User: The target is a rhodanese-like domain-containing protein from Thermoprotei: MLIFYPLDLNNIWCYIMSSYIELWDAREVLDLISKGALIIDVRLEAAYAKEHIPGAINIPLKNLEERIEELPRDKPIIVYCTNVDCETSHMAALKLASLGFKNIYRFRPGVKGWEAQGQPVEKSL

The starting binder is this nanobody, numbered sequentially along its chain: QVQLVESGGALVQPGGSLRLSCAASGFTIRLYVMRWYRQAPGKEREWVAGMVPLTGSASYEDSVKGRFTISRDDARNTVYLQMNSLKPEDTAVYYCNVLRGREYWGQGTQVTVSS

Predicted complex (target, then binder):
């Protein structure tokens, strides 16, 4: 979605884009997944293995572009990382937008916020 | 290891009912989002219904709301799709799906609604 704000200095216009939608509530995440969304943990494999949102696909940010063909373009994509302060999911969402994905969500609270909201977490064996 | 096996597809008349089953193995279905999709001839696979883990809250595609019901039997590790008031446009191969580190799909079961 493109949101445009005119900056009126001698009729010069400046534009601001929103590349993804932020989610804060784990229930919204589950609703999207129930309707076909994919959820991607963009942290490194070691962090994913210790704990992750159940069902999440692990694609570390550094590998996202090389593994982009694994992701369908016709489904909503939710990205997350550790917690509200983790910028990795912001960068992942921007990378997906730059690669042509149109339906991108970022779960801002991350796996720690997910757990703090009373949701179960999973670990890899 | 993860397997999804759909069954129950049949030829039925318009207005009829049918219950599909998806027997899962290799994981506990209660802990994951379970979904049903369908693919009509010449069309792309489309989402039909989904069920969130634990609480089992259900979501439906608009054209099936009020006619289809997704449900789950945790003891049998099986997901169901009850289909009522069937219409010819419901004719499709129906697939069970789970998101668990990747997407897993069953082989599908054919539902044909024809007079």
């Amino acid at each position: 979605m493109l949101i445009f704000y005119p900056l009126d200095l001698n009729n010069i216009w400046c534009y601001i884009m929103s590349s993804y939608i932020e989610l804060w509530d784990a229930r919204e995440v589950l609703d999207l997944i129930s309707k076909g969304a994919l959820i991607i943990d963009v942290r490194l494999e070691a962090a994913y293995a210790k704990e992750h949102i159940p069902g999440a696909i692990n694609i570390p940010l550094k590998n996202l572009e090389e593994r982009i063909e694994e992701l369908p373009r016709d489904k909503p994509i939710i990205v997350y990382c550790t917690n509200v302060d983790c910028e990795t999911s912001h960068m992942a969402a921007l990378k997906l937008a730059s690669l042509g994905f149109k339906n991108i969500y970022r779960f801002r609270p991350g796996v720690k916020g997910w757990e703090a909201q009373g949701q179960p977490v999973e670990k890899s064996l | 290891q993860v397997q999804l096996v759909e069954s129950g597809g049949a030829l039925v008349q318009p207005g009829g009912s049918l219950r599909l089953s998806c027997a899962a193995s290799g994981f506990t279905i209660r802990l994951y989002v379970m979904r049903w999709y369908r693919q009509a001839p010449g069309k792309e696979r489309e989402w039909v219904a989904g069920m969130v883990p634990l609480t089992g809250s259900a979501s439906y595609e608009d054209s099936v709301k009020g006619r289809f019901t997704i449900s789950r039997d945790d003891a049998r590790n099986t997901v169901y799709l009850q289909m009522n008031s069937l219409k010819p446009e419901d004719t499709a191969v129906y697939y069970c799906n789970v998101l668990r580190g990747r997407e897993y799909w069953g082989q599908g079961t054919q539902v044909t609604v024809s007079s």

Every structure and binding outcome here is computed rather than measured.

What happens with phenylalanine in place of the binder's Tyr32 and isoleucine in place of its Leu99?

Expert: Tyr32, in CDR1, rests on target Gly55 and hydrogen-bonds to target Glu122, while Leu99, in CDR3, lies against target Leu38 and Ile57. The mutant is predicted to bind far worse, so the starting sequence remains the working design. No reliable pose emerges. Losing the hydroxyl or moving the side-chain branch could be responsible.

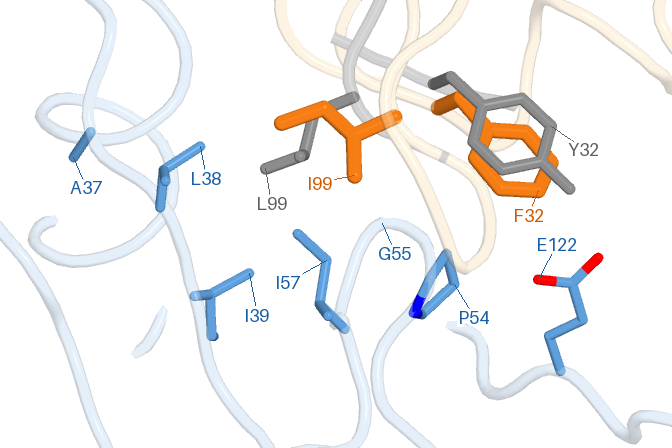
Phenylalanine in place of Tyr32 and isoleucine in place of Leu99, with old side chains gray, new ones orange, and target residues including Leu38, Ile57 and Glu122 blue. Dashes in these pictures mark polar contacts in a single prediction; the text counts only contacts that most of the models share.

User: What about threonine in place of Ser57 and lysine in place of Arg100?

Expert: Binder Ser57, in CDR2, has no lasting target contact, and Arg100, in CDR3, only grazes target Gly55. The pair is predicted to stabilize the complex, and both substitutions are kept. Lys100 forms a salt bridge with target Glu122, while Thr57 stays unengaged. The charge pair is the likelier cause, though neither change is tested alone.

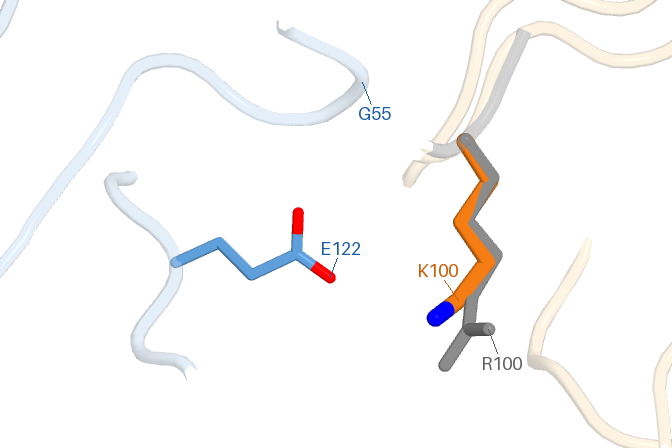
Lysine in place of Arg100, beside target Gly55 and Glu122.

User: And phenylalanine in place of Ile29?

Expert: This CDR1 residue makes no consistent contact with the target. The mutant is predicted to bind far better and becomes the working design. Phe29 makes none either, but binder Leu31 now meets target Pro120 and binder Leu99 reaches target Gly55, while binder Pro53 eases off target Leu30. The larger ring may settle the loop from within, positioning its neighbors.

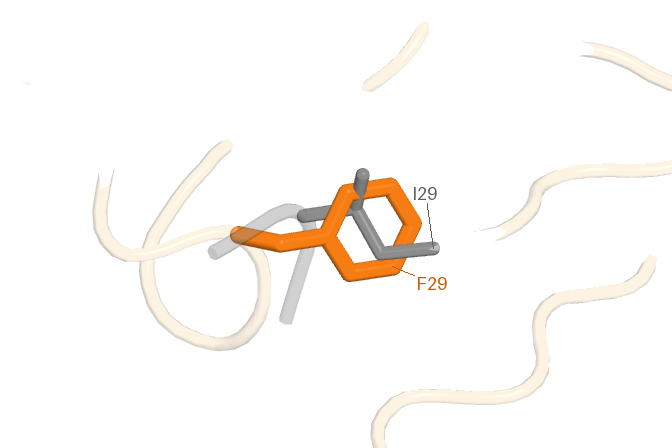
Phenylalanine in place of Ile29, with no target residue near enough to draw.

User: How does leucine in place of Tyr32 fare, with threonine in place of Ala58?

Expert: Tyr32 now touches target Pro54, Gly55 and Glu122, hydrogen-bonding to the last, while Ala58, in CDR2, has no regular partner. Predicted binding is about the same, and neither change is adopted. Leu32 keeps only Pro54, Thr58 adds no contact, and binder Leu99 loses Gly55. Binder Arg35 gains a hydrogen bond to the target's Gly36 backbone but nears its positively charged Lys75. Gains and losses may cancel.

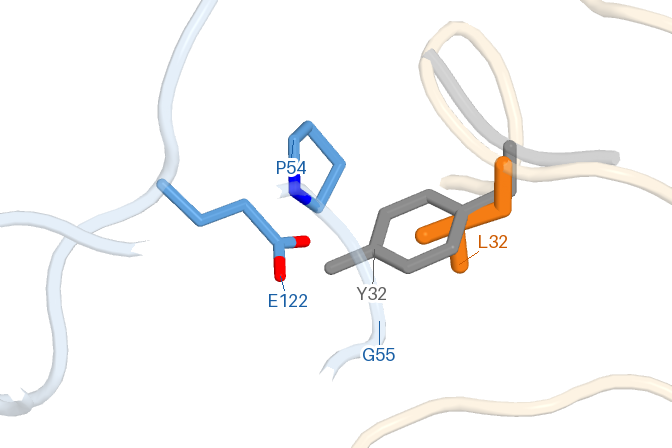
Leucine in place of Tyr32, near target Pro54, Gly55 and Glu122.

User: What does glycine in place of Leu54 do?

Expert: Binder Leu54, in CDR2, leans on target Pro120. The complex is predicted to be about as stable as before, so the working design stands. Gly54 gives up that contact, which appears dispensable, perhaps because binder Leu31 also covers the proline.

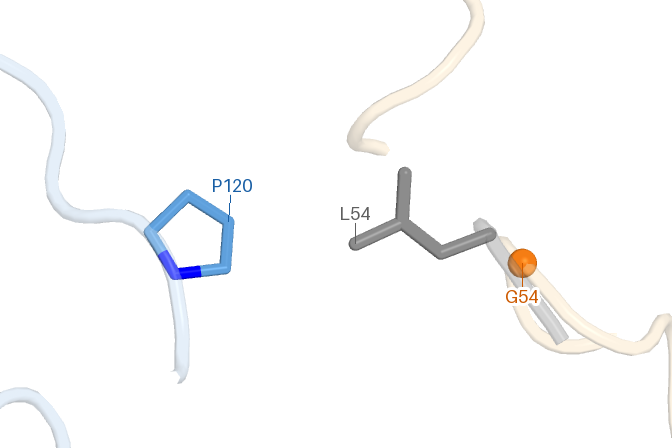
Glycine in place of Leu54, near target Pro120.

User: What about isoleucine in place of Leu31 and aspartate in place of Glu103?

Expert: Leu31 touches target Pro120, and Glu103, in CDR3, lies on target Leu38 while forming a salt bridge with target Lys75. This mutant is predicted to bind about equally well and is set aside. Ile31 adds target Pro54. The shorter Asp103 keeps its salt bridge but loses Leu38, and binder Lys100 loses its bridge to target Glu122. The extra packing may offset those losses.

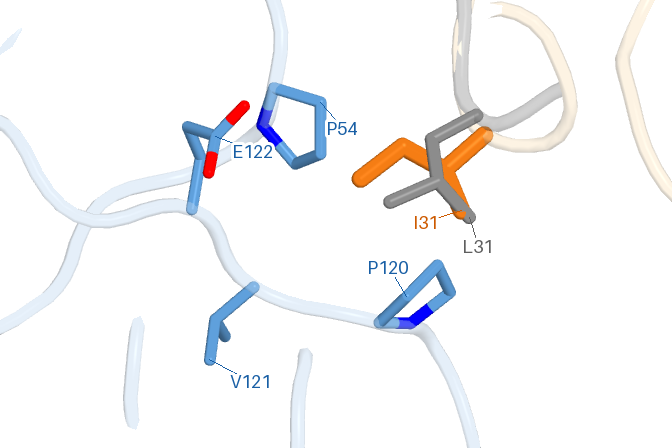
Isoleucine in place of Leu31, with target Pro54, Pro120, Val121 and Glu122.

User: Suppose the binder has isoleucine in place of Pro53 and tyrosine in place of Leu99?

Expert: Pro53, in CDR2, just brushes target Leu30, whereas Leu99 nestles among target Leu38, Gly55 and Ile57. These substitutions are predicted to destabilize the complex severely and are dropped. There is no trustworthy pose to inspect. Tyrosine may be too bulky for that patch, or the loop may need proline's rigidity.

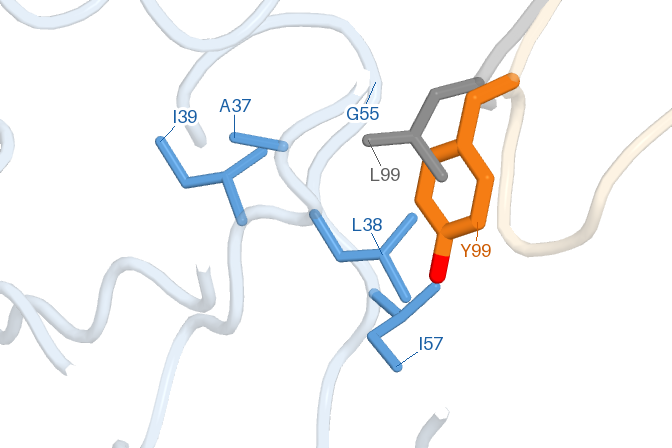
Tyrosine in place of Leu99, with target Leu38, Gly55 and Ile57.

User: And histidine in place of Tyr32 with glutamate in place of Val33?

Expert: Tyr32 contacts target Pro54, Gly55 and Glu122, and its CDR1 neighbor Val33 sits against target Ile33 and Ser34. Far worse binding is predicted, so neither is retained. The binder cannot be placed with confidence. Burying a charge against a hydrophobic isoleucine is a plausible cost, although the histidine could contribute.

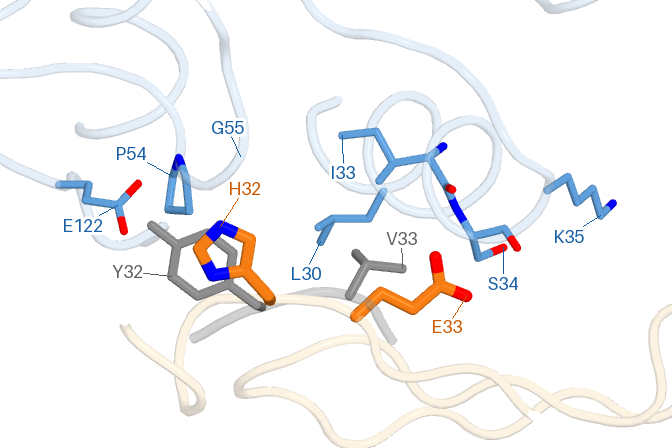
Histidine in place of Tyr32 and glutamate in place of Val33, with target Ile33, Ser34, Pro54 and Glu122.

User: What if leucine in place of Tyr32 is combined with glycine in place of Leu54?

Expert: Tyr32 spans target Pro54, Gly55 and Glu122, and Leu54 meets target Pro120. The combination is predicted to bind better and becomes the working design. Leu32 touches only Pro54, and Gly54 has no persistent contact. Each substitution appeared earlier in a neutral mutant, so the benefit seems to depend on pairing them. The contacts do not explain why.

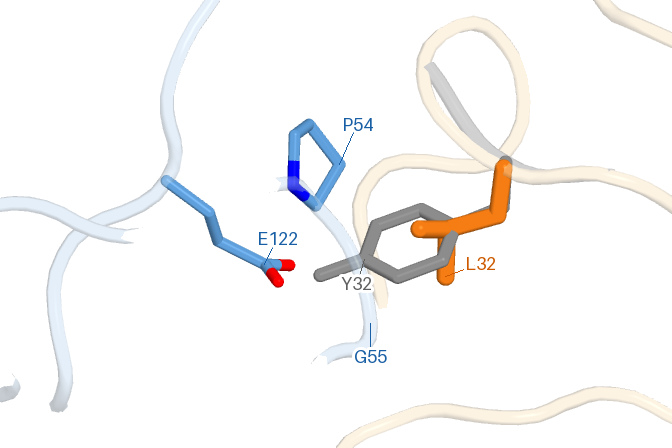
Leucine in place of Tyr32, beside target Pro54, Gly55 and Glu122.

User: How about histidine in place of Lys100?

Expert: Lys100 holds the salt bridge to target Glu122. Histidine is predicted to destabilize the complex greatly, so lysine stays. His100 makes only a hydrogen bond to that glutamate, binder Leu32 leaves target Pro54, and binder Arg35 approaches the like charge of target Lys75. Being shorter and mostly neutral, histidine probably cannot replace the charge pairing.

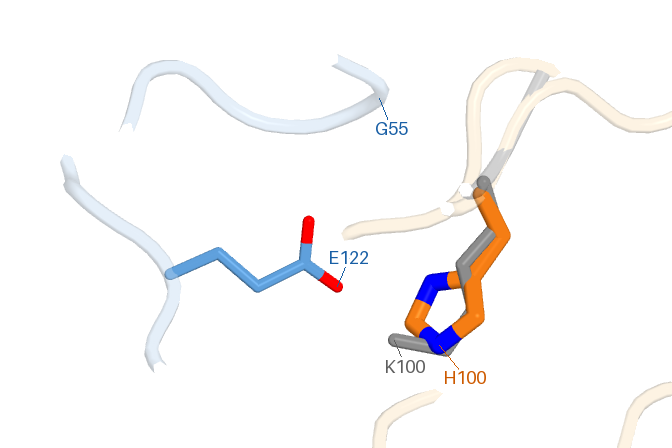
Histidine in place of Lys100, near target Gly55 and Glu122.

User: What follows from isoleucine in place of Val33 and arginine in place of Gly101?

Expert: Val33 touches target Ile33 and Ser34, while Gly101, in CDR3, shares a backbone-to-backbone hydrogen bond with target Gly55. The mutant is predicted to bind much worse and is discarded. The new isoleucine loses Ser34, and Arg101 touches target Ser124 but lacks the backbone bond. Those losses probably outweigh a new hydrogen bond from binder Arg35 to target Gly36, though the two substitutions cannot be separated.

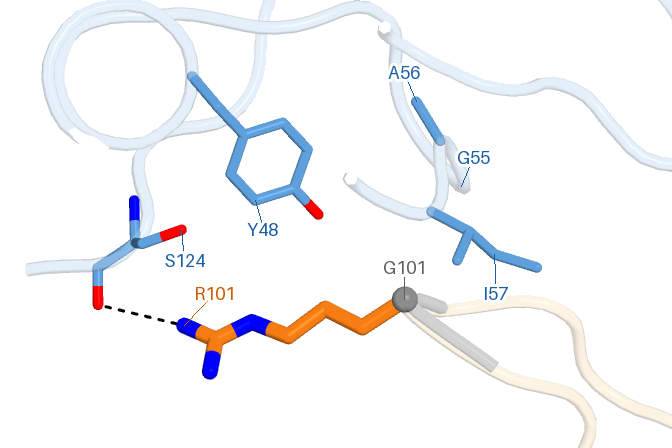
Arginine in place of Gly101, with target Tyr48, Gly55 and Ser124.

User: And leucine in place of Val52?

Expert: Val52, in CDR2, rests against target Leu30. With leucine the binder is predicted to bind worse, so valine remains. Leu52 touches the same residue, leaving no clear explanation in the contacts. The smaller valine may simply fit this helix better.

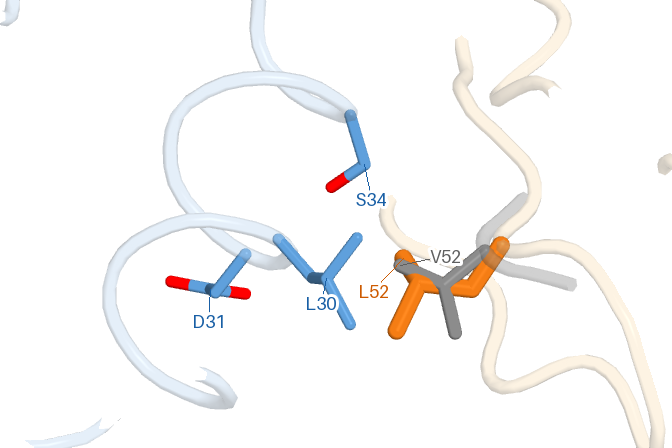
Leucine in place of Val52, beside target Leu30, Asp31 and Ser34.

User: What about isoleucine in place of Leu31 together with threonine in place of Leu99?

Expert: Leu31 covers target Pro120, and Leu99 covers target Leu38, Gly55 and Ile57. The pair is predicted to destabilize the complex and is not kept. Ile31 adds target Pro54 and Glu122, but Thr99 holds only Ile57. Binder Gly101 switches its backbone bond to target Ala56, and binder Arg35 shifts its packing from target Ser34 to Ile33. Since Ile31 was tolerated in an earlier mutant, the small, polar threonine is the likelier liability.

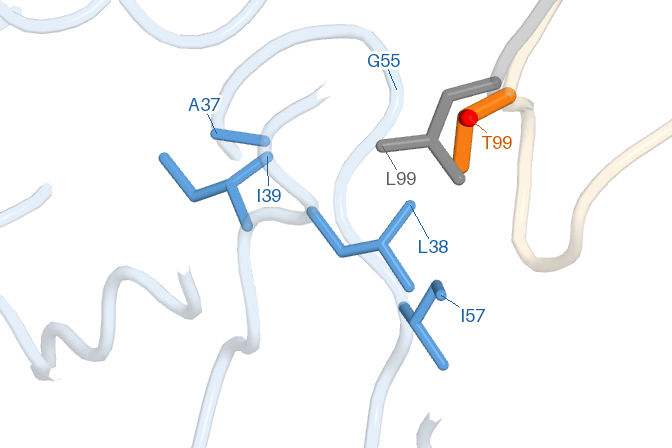
Threonine in place of Leu99, with target Leu38, Gly55 and Ile57.

User: What does isoleucine in place of Gly101 do?

Expert: Gly101 bonds to the backbone of target Gly55. The mutant is predicted to bind far worse, so glycine stays. The binder shifts, and Ile101 lands on target Glu70. New contacts appear, including a salt bridge from binder Arg30 to target Glu122, but binder Leu31, Leu32 and Val33 lose target Pro120, Pro54 and Ser34, respectively. As with arginine here, a bulky side chain probably prevents the two backbones from meeting.

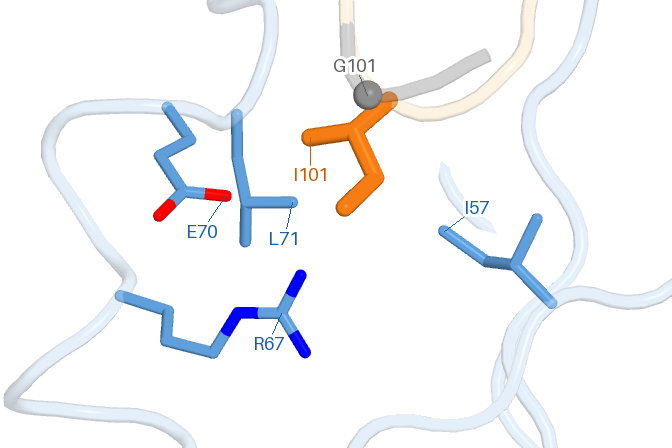
Isoleucine in place of Gly101, with the old binder overlaid on the new pose near target Ile57, Arg67, Glu70 and Leu71.

User: How do valine in place of Arg35 and isoleucine in place of Leu99 fare?

Expert: Arg35, in CDR1, hydrogen-bonds to the target backbone at Ile33 and Ala37 and lies along target Ser34 and Gly36. Leu99 touches target Leu38, Gly55 and Ile57. The changes are predicted to destabilize the complex sharply, and both are rejected. Val35 scarcely reaches the target, while Ile99 keeps leucine's partners. Binder Tyr37 gains a hydrogen bond to target Lys75, and binder Glu103 loses Leu38. The lost arginine bonds are a likely cause, but Ile99 also appeared in an earlier, much poorer mutant and may share the blame.

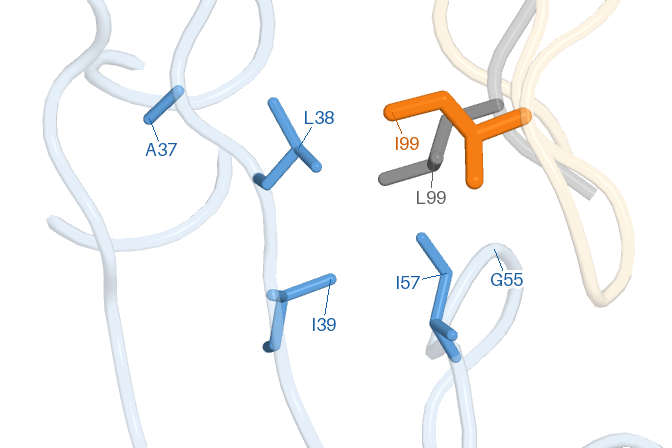
Isoleucine in place of Leu99, beside target Leu38, Gly55 and Ile57.

User: And tyrosine in place of Leu32, with aspartate in place of Glu103?

Expert: Leu32 touches target Pro54, and Glu103 engages target Leu38 and Lys75. This mutant is predicted to bind much worse, leaving the working design unchanged. Tyr32 regains target Gly55 and the hydrogen bond to target Glu122, while Asp103 keeps its salt bridge but loses Leu38. Undoing the Leu32 and Gly54 pairing and shortening the acid may both cost something, though the contacts do not account for so large a drop.

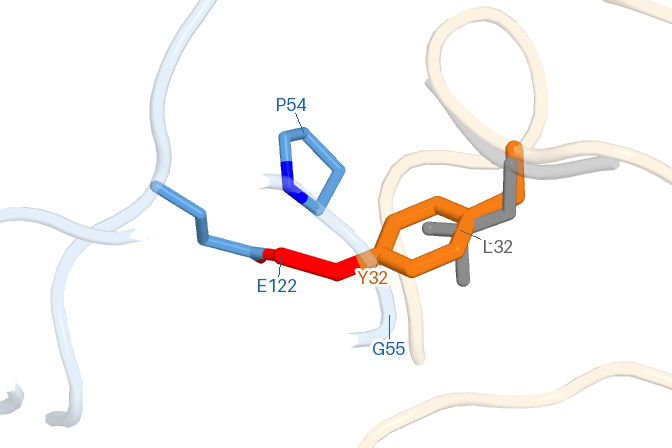
Tyrosine in place of Leu32, with target Pro54, Gly55 and Glu122.

User: What about methionine in place of Leu99?

Expert: Leu99 fits against target Leu38, Gly55 and Ile57. Methionine is predicted to destabilize the complex, so leucine is retained. Met99 keeps both hydrophobic partners but misses Gly55, suggesting that a flexible, unbranched chain fills the site less snugly.

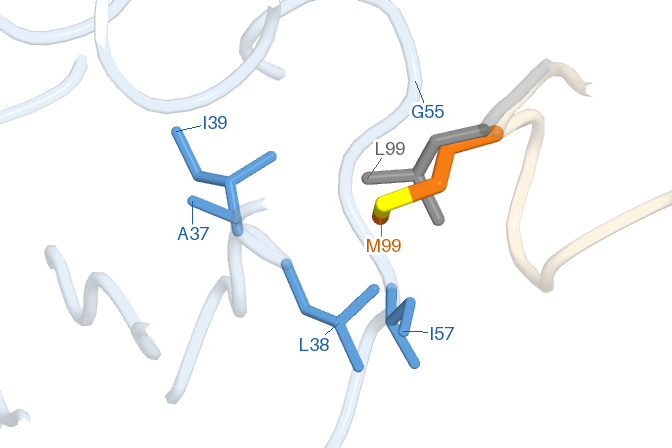
Methionine in place of Leu99, near target Leu38, Gly55 and Ile57.

User: Which design comes out best overall?

Expert: It is the current working design: QVQLVESGGALVQPGGSLRLSCAASGFTFRLLVMRWYRQAPGKEREWVAGMVPGTGTASYEDSVKGRFTISRDDARNTVYLQMNSLKPEDTAVYYCNVLKGREYWGQGTQVTVSS

It carries phenylalanine in place of Ile29, leucine in place of Tyr32, glycine in place of Leu54, threonine in place of Ser57 and lysine in place of Arg100. It is predicted to bind far better than the start, with a confidently modelled interface.

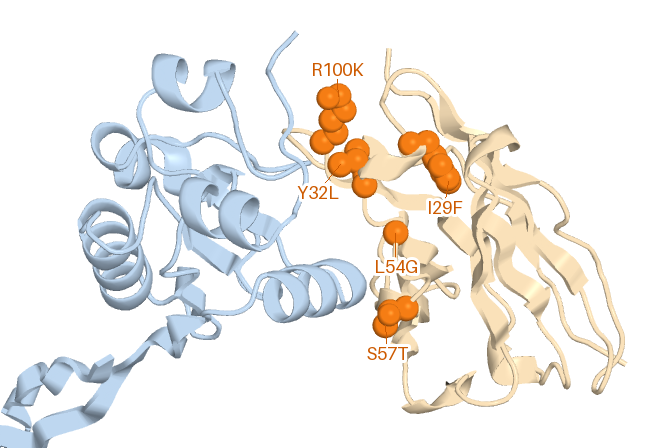
The whole final complex, with the target pale blue, the binder pale orange and side chains that differ from the start as orange spheres.

User: What does this target want from a binder?

Expert: In CDR3, the predictions favor leucine at 99 against target Leu38 and Ile57, lysine at 100 for target Glu122, glycine at 101 for the backbone bond to target Gly55, and probably glutamate at 103, long enough to reach both target Leu38 and Lys75.

Along the target helix from Leu30 to Lys35, they favor compact valines at binder positions 33 and 52, with Arg35 bonding to the target backbone. Binder Trp47 and Ser59 also hydrogen-bond there but are never varied. Leucines at 31 and 32 cover target Pro120 and Pro54, with Leu32 preferred alongside binder Gly54, and binder Phe29 appears to help indirectly.

The predictions disfavor bulk at 101, histidine at 100, leucine at 52 and methionine at 99. Less certainly, since these come from paired substitutions, they also argue against the other replacements tried at 99, glutamate or isoleucine at 33, and giving up arginine at 35.